The starting design is a 78-residue minibinder that lays two helices against a type II toxin-antitoxin system HicB family antitoxin from Mailhella, covering a target helix and the loop after it.

Target sequence, possibly a single domain of the protein: MMQHYFAAFCPESDGRYTVFFPDLPDLRTSGNDIDDAMTMARNVLKHHLEHMSRQGENLPVPSAIEEARFKAVLLYEKLSVMPDGEVLFPLIPAPDMDKTPMSISVSLPRNALTALDRKAALAGMTRDGYITAMALE

Starting binder: SIAEHQRKIAMLRQAYVNARALYKANAKDVIDNRGLFSKQEVKEKLARHKRIFRSFKQFILDRIGEQQRAVAALKAAQ

Predicted starting complex, target first:
């Protein structure tokens, strides 16, 4: 899987950003400022790519910046919207989709390990499964 | 290919035409509704729409320039 996709951060008059991905044109979000927009972009990209992977869909090949900028113009034209200022094209990391299991060793206090195993059992999971689920949420 | 870049330039020129039409429609809406606002507010709304269109026009022109430079590079390599 390719690890990065360009987003387009489109400024609005109130300092908010509309966020979309030229390579994933149906994927949109927004942010209250640039930091929030970055957080939202990372989250929606992660969840979208994880969903595509679960469905067996091939992930799109990321565009280079020039193609991403071109696609952005066409998306604005389709939406009949003009950005209120300079459009930013940050590179957004895609999550690591490698599910190869790795063995690790950890030392936990006895009460923490007991609580962990109880939570896993309540969720119907193995210890490993529960740890995996919590780390990837 | 040169033809692919020229097709992209044509699409970008159409996007400019559509953006200009959108600006004119937005400006007309401000004028048609001017009774809802002070004279200063109307002036500011019109100036904002003009600034937004000028910025987007420049964004489109920059993308056209990129395609034109790519065409020039391919012709120089022939």
């Amino acid at each position: 899987m390719m690890q990065h996709y360009f987003a387009a951060f489109c400024p609005e008059s109130d300092g908010r950003y509309t966020v979309f991905f030229p390579d994933l044109p149906d994927l949109r979000t927004s942010g209250n400022d640039i930091d929030d927009a970055m957080t939202m972009a990372r989250n929606v990209l992660k969840h979208h790519l994880e969903h595509m992977s679960r469905q067996g869909e091939n992930l799109p090949v990321p565009s280079a910046i020039e193609e991403a900028r071109f696609k952005a113009v066409l998306l604005y034209e389709k939406l009949s919207v003009m950005p209120d200022g300079e459009v930013l094209f940050p590179l957004i990391p895609a999550p690591d989709m490698d599910k190869t299991p790795m063995s690790i060793s950890v030392s936990l206090p006895r009460n923490a390990l007991t609580a962990l195993d109880r939570k896993a059992a309540l969720a119907g999971m193995t210890r490993d499964g529960y740890i995996t689920a919590m780390a990837l949420e | 290919s040169i033809a692919e870049h020229q097709r992209k330039i044509a699409m970008l020129r159409q996007a400019y035409v559509n953006a200009r039409a959108l600006y004119k429609a937005n400006a007309k809406d401000v004028i048609d509704n001017r009774g809802l606002f002070s004279k200063q507010e109307v002036k500011e709304k019109l100036a904002r729409h003009k600034r937004i269109f000028r910025s987007f026009k420049q964004f489109i022109l920059d993308r056209i320039g990129e395609q034109q430079r790519a065409v020039a590079a391919l012709k120089a390599a022939q």

From the binder's first helix, M11 and L12 rest on a hydrophobic patch made of target F70, V73 and L74, flanked by a salt bridge from K8 to target E67 and a hydrogen bond from N18 to target E77. From the second, F56 and F59 cover target Y76 and its neighbours, while R48 and R51 pair with target D84 in the loop. Nothing here has been assayed, and all structures and effects on binding are a model's predictions. Each round mutates the parent sequence, meaning the best design so far.

In the first round, R48M+E66Y is predicted to weaken affinity sharply. Binder R48 gives up a hydrogen bond to target S13 and a salt bridge to target D84, and binder E66 its salt bridge to target R69. Neither replacement is charged, but the variant cannot be placed reliably, and the two effects cannot be separated.

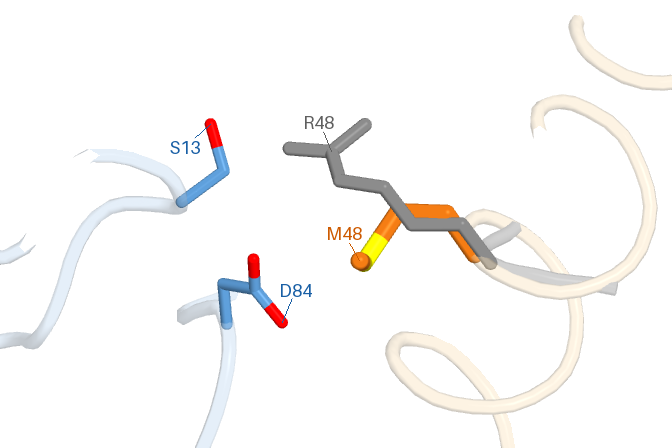
R48M laid onto the parent's pose near target S13 and D84, with the old side chain gray, the new one orange and target residues blue. Throughout, dashed lines are the polar contacts of just the one model drawn; a bond that most other predictions lack is treated as absent in the text.

The M11Y+R48K variant is modelled as a much weaker binder than the parent sequence. Lysine keeps the charge at binder position 48, while tyrosine puts a rigid ring where a flexible methionine lies against target F70 and L74. Crowding is plausible, though there is no trustworthy structure to show it.

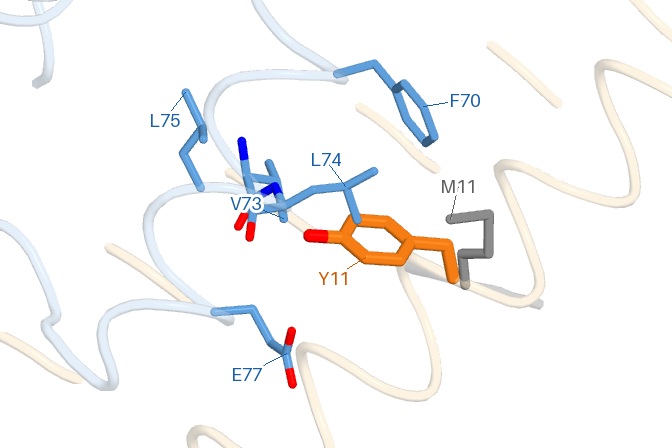
M11Y laid onto the parent's pose, with target F70, V73, L74 and E77.

Should A15V be adopted, the target is expected to be held far more weakly. Binder A15 only grazes target V73 and E77, and adding two methyl groups leaves the docking uncertain. Perhaps this arrangement of the helices has no room for a branched side chain there.

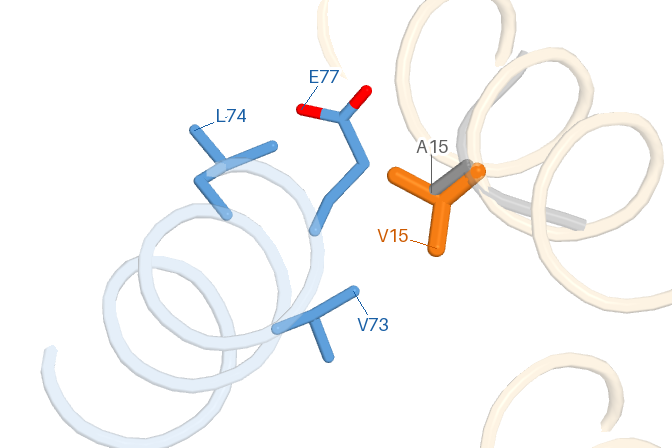
A15V laid onto the parent's pose, with target V73, L74 and E77.

With F56Y+F59L, predicted binding comes out far weaker than for the parent sequence. Binder F56 sits against target Y76, M82 and P83, and F59 against target V73, Y76 and F89. One ring gains a hydroxyl, which is costly to bury, and the other gives way to a smaller side chain. No dependable complex emerges to tell us which matters.

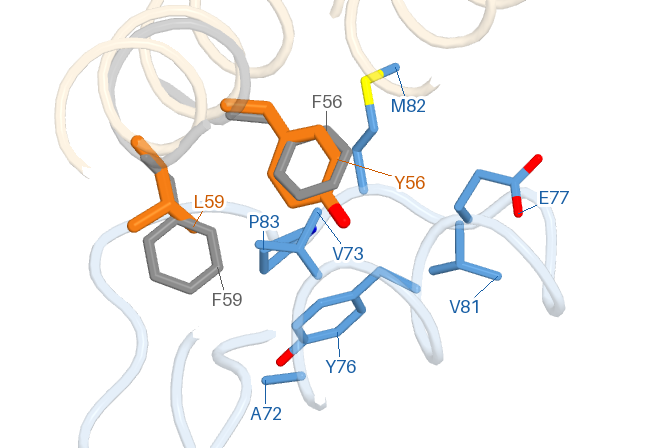
F56Y+F59L laid onto the parent's pose, with target V73, Y76, M82 and P83.

The computed outcome of A19R+R63H is a large loss. Binder R63 lies against target R69, so removing its charge should relieve a repulsion. But A19, which just brushes target M82, becomes long and charged beside a hydrophobic residue. The binding mode is unresolved, and either mutation could be responsible.

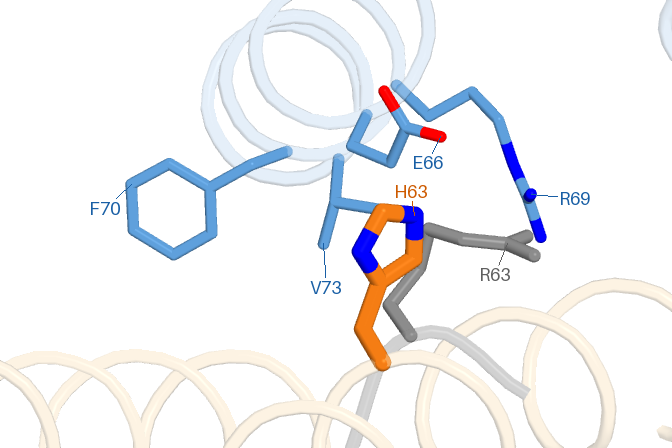
R63H with target E66, R69, F70 and V73.

L12Y+R63S also lowers predicted affinity steeply, with no convincing placement. Serine removes the like charge beside target R69 but offers little packing surface. Tyrosine, meanwhile, may be too large for the spot binder L12 fills against target F70 and V73.

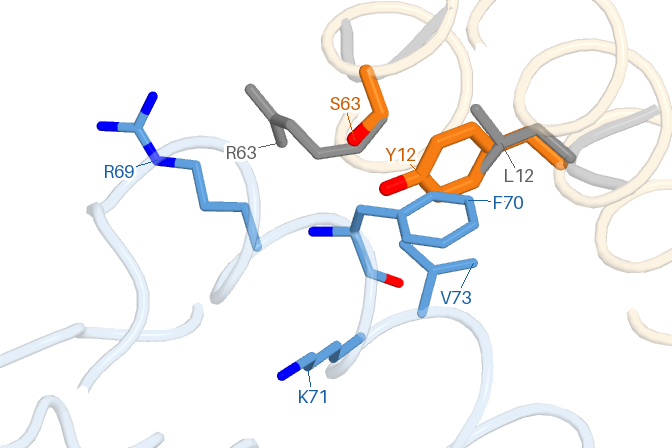
L12Y+R63S laid onto the parent's pose, with target R69, F70 and V73.

The I52K+F59L variant is a stronger predicted binder and becomes the parent sequence. Binder L59 reaches the same target V73, Y76 and F89 as the phenylalanine. Binder K52 keeps the contacts with target M82 and D84 and adds P83, bringing positive charge near the acidic loop, though without a salt bridge. Binder S55 now hydrogen-bonds to the backbone of target G85 and F56 reaches target V73, while R48 loses its bridge to target D84. The helix seems to settle differently, and the credit belongs to the pair. Since leucine is acceptable here, suspicion for the F56Y+F59L result shifts toward the tyrosine.

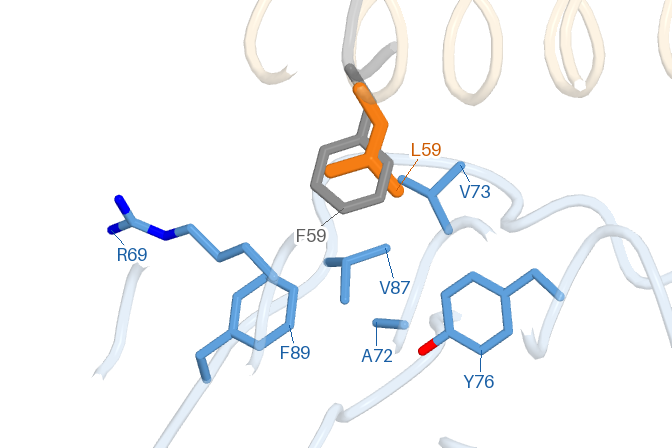
F59L with target V73, Y76, V87 and F89.

If R51H+F56H is adopted, the model expects a far weaker hold on the target. Binder R51 surrenders its salt bridge to target D84, and a smaller, polar ring replaces F56 amid target V73, Y76, M82 and P83. Both changes could hurt, and the variant finds no well-defined seat.

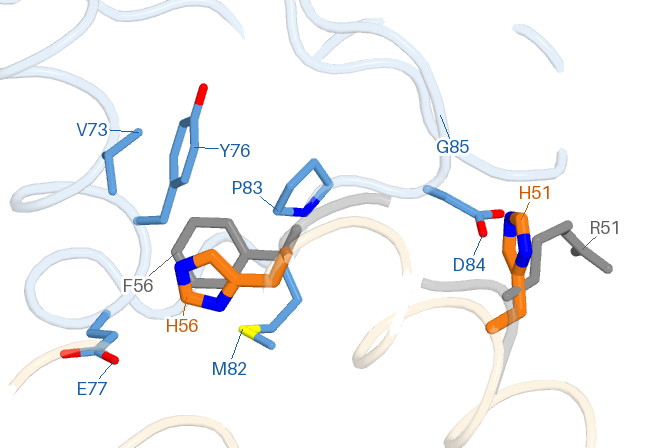
R51H+F56H with target V73, Y76, M82, P83 and D84.

With M11I+G65A, modelled binding is about equal to that of the parent sequence, which stays. Binder I11 keeps target F70 but falls short of L74, and K52 slips off target P83. Binder position 65 makes no lasting contact with either residue in place. Alanine may steady the helix, but no net gain appears.

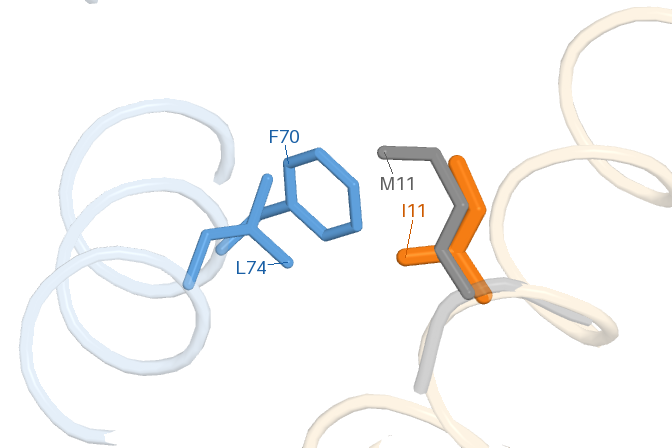
M11I with target F70 and L74.

The predicted outcome of E66Y alone is an improvement, and it is carried forward. Binder position 66 trades its salt bridge with target R69 for packing against the target's own E66, which also gains a salt bridge from binder R63. Removing an acid near a target acid may help. This casts suspicion on R48M in the first round, although the background has since changed.

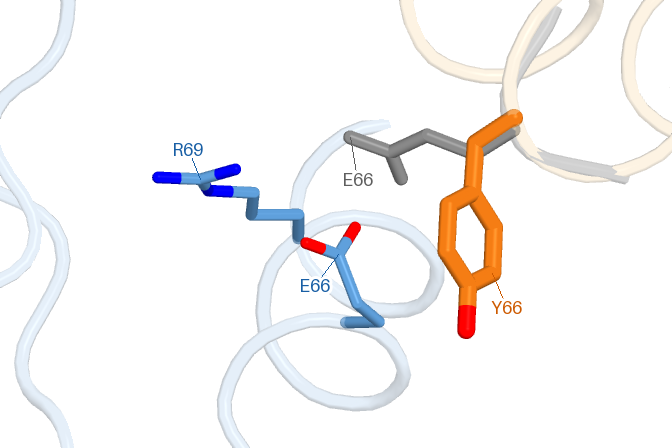
Binder mutation E66Y with target E66 and R69.

A15V+R63V improves computed affinity and gives the new parent sequence. Binder V15 packs against target V73 as well as E77. Binder V63 forfeits the bridge to target E66, but ends the repulsion with target R69 and lies against both R69 and F70. Binder S55 picks up target P83, and L59 touches target V87 and F89, while N18 and F56 lose packing on target E77. A15V was very costly in the starting design, so its effect apparently depends on the surrounding mutations.

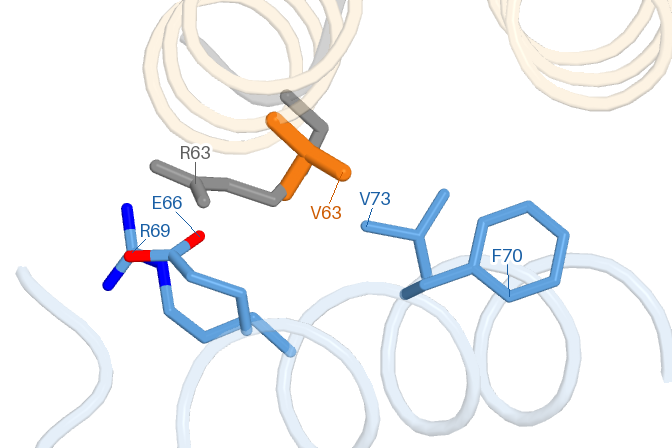
R63V with target E66, R69, F70 and V73.

The R48L+F53A variant is predicted to bind much like the parent sequence and is not kept. By now binder position 48 hardly meets target S13 and D84, and position 53 hardly meets target M82, before or after mutation. Both look peripheral in this background.

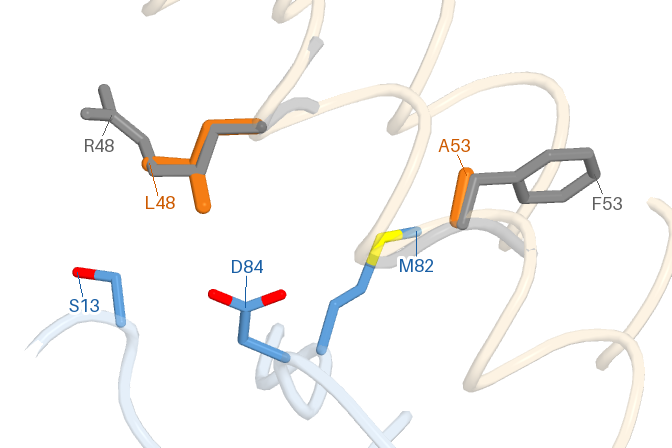
R48L+F53A with target S13, M82 and D84.

Should Y66F be adopted, the target is expected to be held about equally tightly, so the tyrosine stays. Either ring packs against target E66, suggesting that the hydroxyl adds little. Elsewhere, binder I60 gains target V73 and L59 loses target V87.

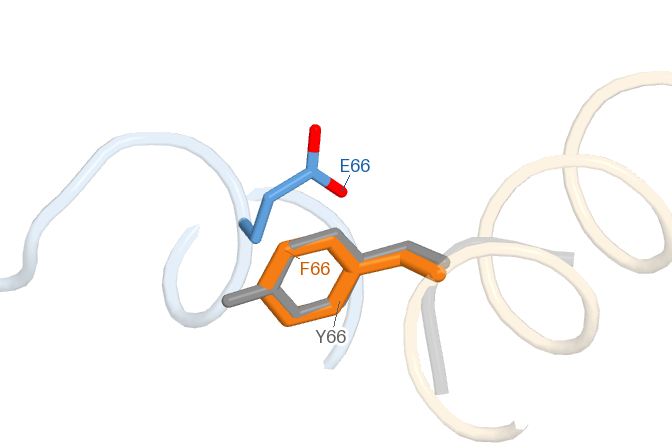
Binder mutation Y66F with target E66.

With S55L+V63T, predicted binding comes out weaker. Binder L55 still touches target G85, but loses the serine's hydrogen bond to that backbone and its packing on target P83. Binder T63 keeps the valine's contacts, though with a more polar surface. Binder D62 also loses a salt bridge to target R69, and new bonds from R48 and R51 to target D84 do not compensate. The lost serine is a plausible cause, but it is not isolated.

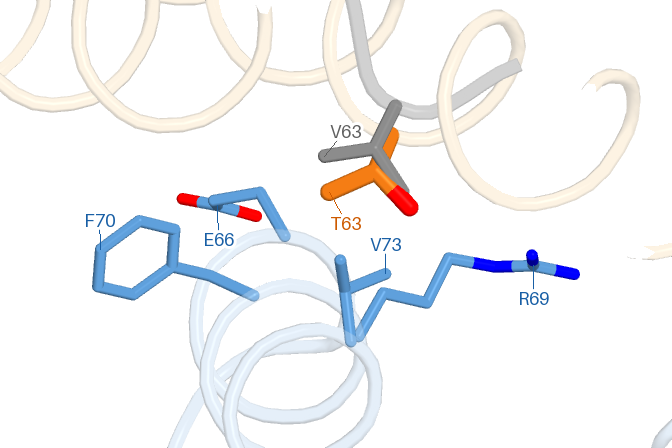
V63T with target E66, R69, F70 and V73.

The modelled outcome of R48D+V63K is a heavy loss, with no credible docking. Each mutation sets like charges together, binder D48 near target D84 and binder K63 beside target R69. The lysine also displaces the valine's compact packing on target F70.

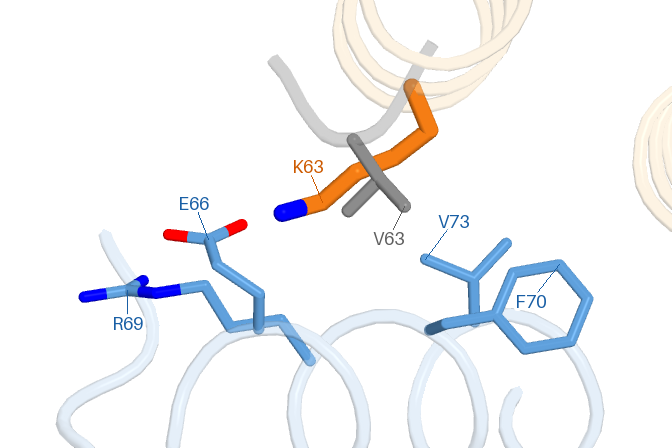
V63K with target E66, R69, F70 and V73.

L12F+F56H weakens predicted affinity greatly. The mutations enlarge the binder residue lying on target F70 and V73, and make the one among target Y76, M82 and P83 polar. The complex is too uncertain to read, but both positions have figured in earlier large losses.

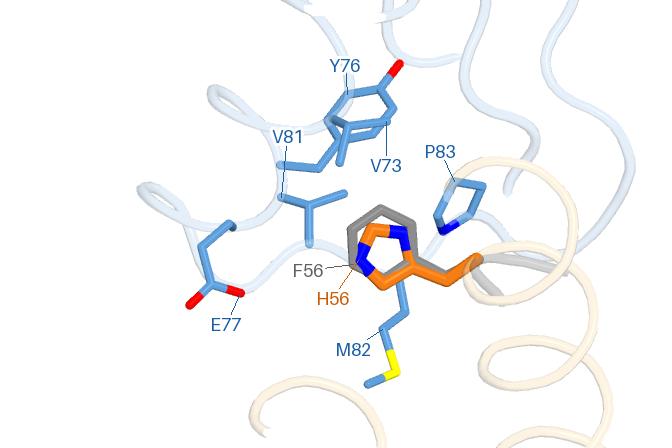
F56H with target V73, Y76, M82 and P83.

The V15T variant is essentially no different from the parent sequence in computed binding, and valine is retained. Binder T15 has a similar shape, keeps the packing on target V73 and E77, and adds a hydrogen bond to E77. That bond may only repay the cost of stripping water from the hydroxyl.

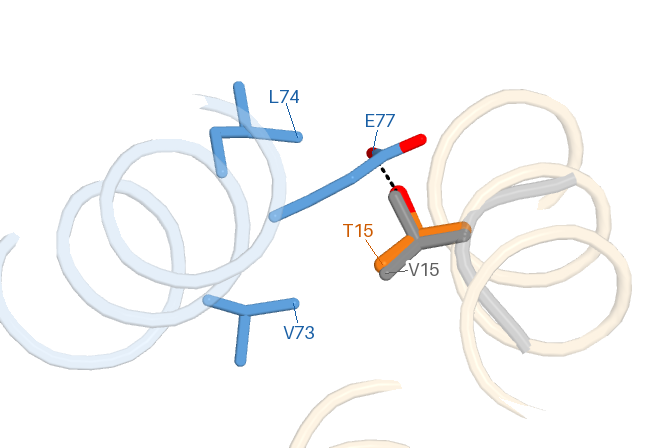
V15T with target V73, L74 and E77.

If R51P+F56H is adopted, the predicted grip on the target is far weaker. Binder P51 loses the salt bridge to target D84 and probably distorts its helix. Binder H56 still meets target Y76, M82 and P83 but no longer V73, while S55 comes off target P83 and L59 off target Y76. The centre of the interface appears to loosen.

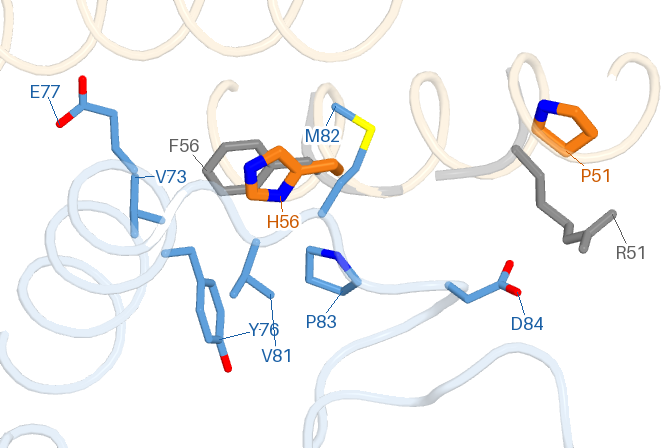
R51P+F56H with target V73, Y76, M82, P83 and D84.

With K8V+I60V, binding is modelled as far weaker than for the parent sequence. Binder V8 still touches target F70 but cannot form the salt bridge to target E67. Binder V60 packs on target V73, which the isoleucine only skimmed, yet L12 and V15 both lose that residue. The lysine may help position the first helix, although the two mutations are not tested apart.

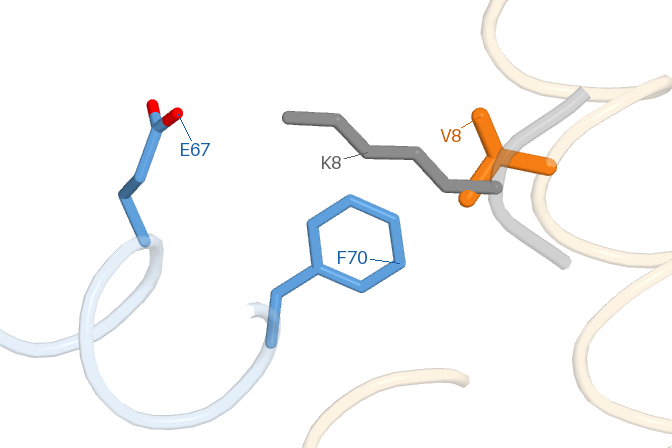
K8V with target E67 and F70.

The best design overall carries A15V+I52K+F59L+R63V+E66Y. It is predicted to bind far better than the start, with a confidently modelled interface.

Final binder: SIAEHQRKIAMLRQVYVNARALYKANAKDVIDNRGLFSKQEVKEKLARHKRKFRSFKQLILDVIGYQQRAVAALKAAQ

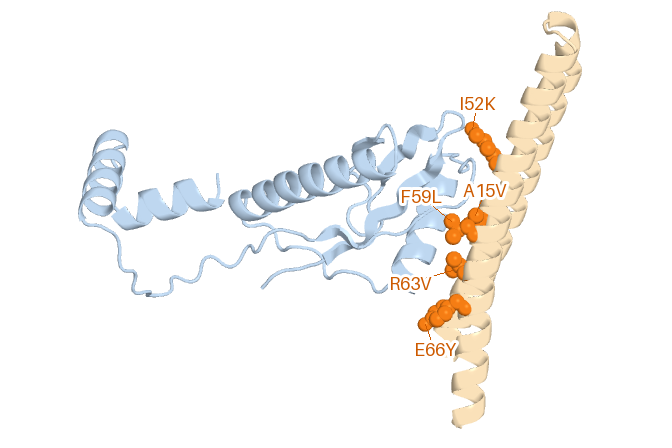
The whole final complex, with the target pale blue, the binder pale orange and the side chains that differ from the start as orange spheres.

The predictions favor a binder that covers target F70, V73, Y76 and M82 with closely fitted hydrophobic side chains. On the binder, that means methionine or isoleucine at 11, leucine at 12 and 59, and phenylalanine at 56. Valine or threonine suits 15 in the final background, valine suits 63 beside target R69, and an aromatic ring at 66 lies against target E66. Around this core, the favored design pairs binder K8 with target E67, N18 with target E77, R51 with target D84 and D62 with target R69, while K52 lies against target D84 and the small S55 bonds to the backbone of target G85. Binder positions 48 and 53 appear to contribute little by the end.

The predictions argue against aromatic rings at binder 11 and 12, polar rings at 56, a bulky residue at 55, loss of the positive charge at 8 or 51, and like charges facing target R69 or D84. Most of these warnings come from paired mutations, so they are inferences, and A15V shows how much a mutation's predicted effect can depend on the rest of the sequence.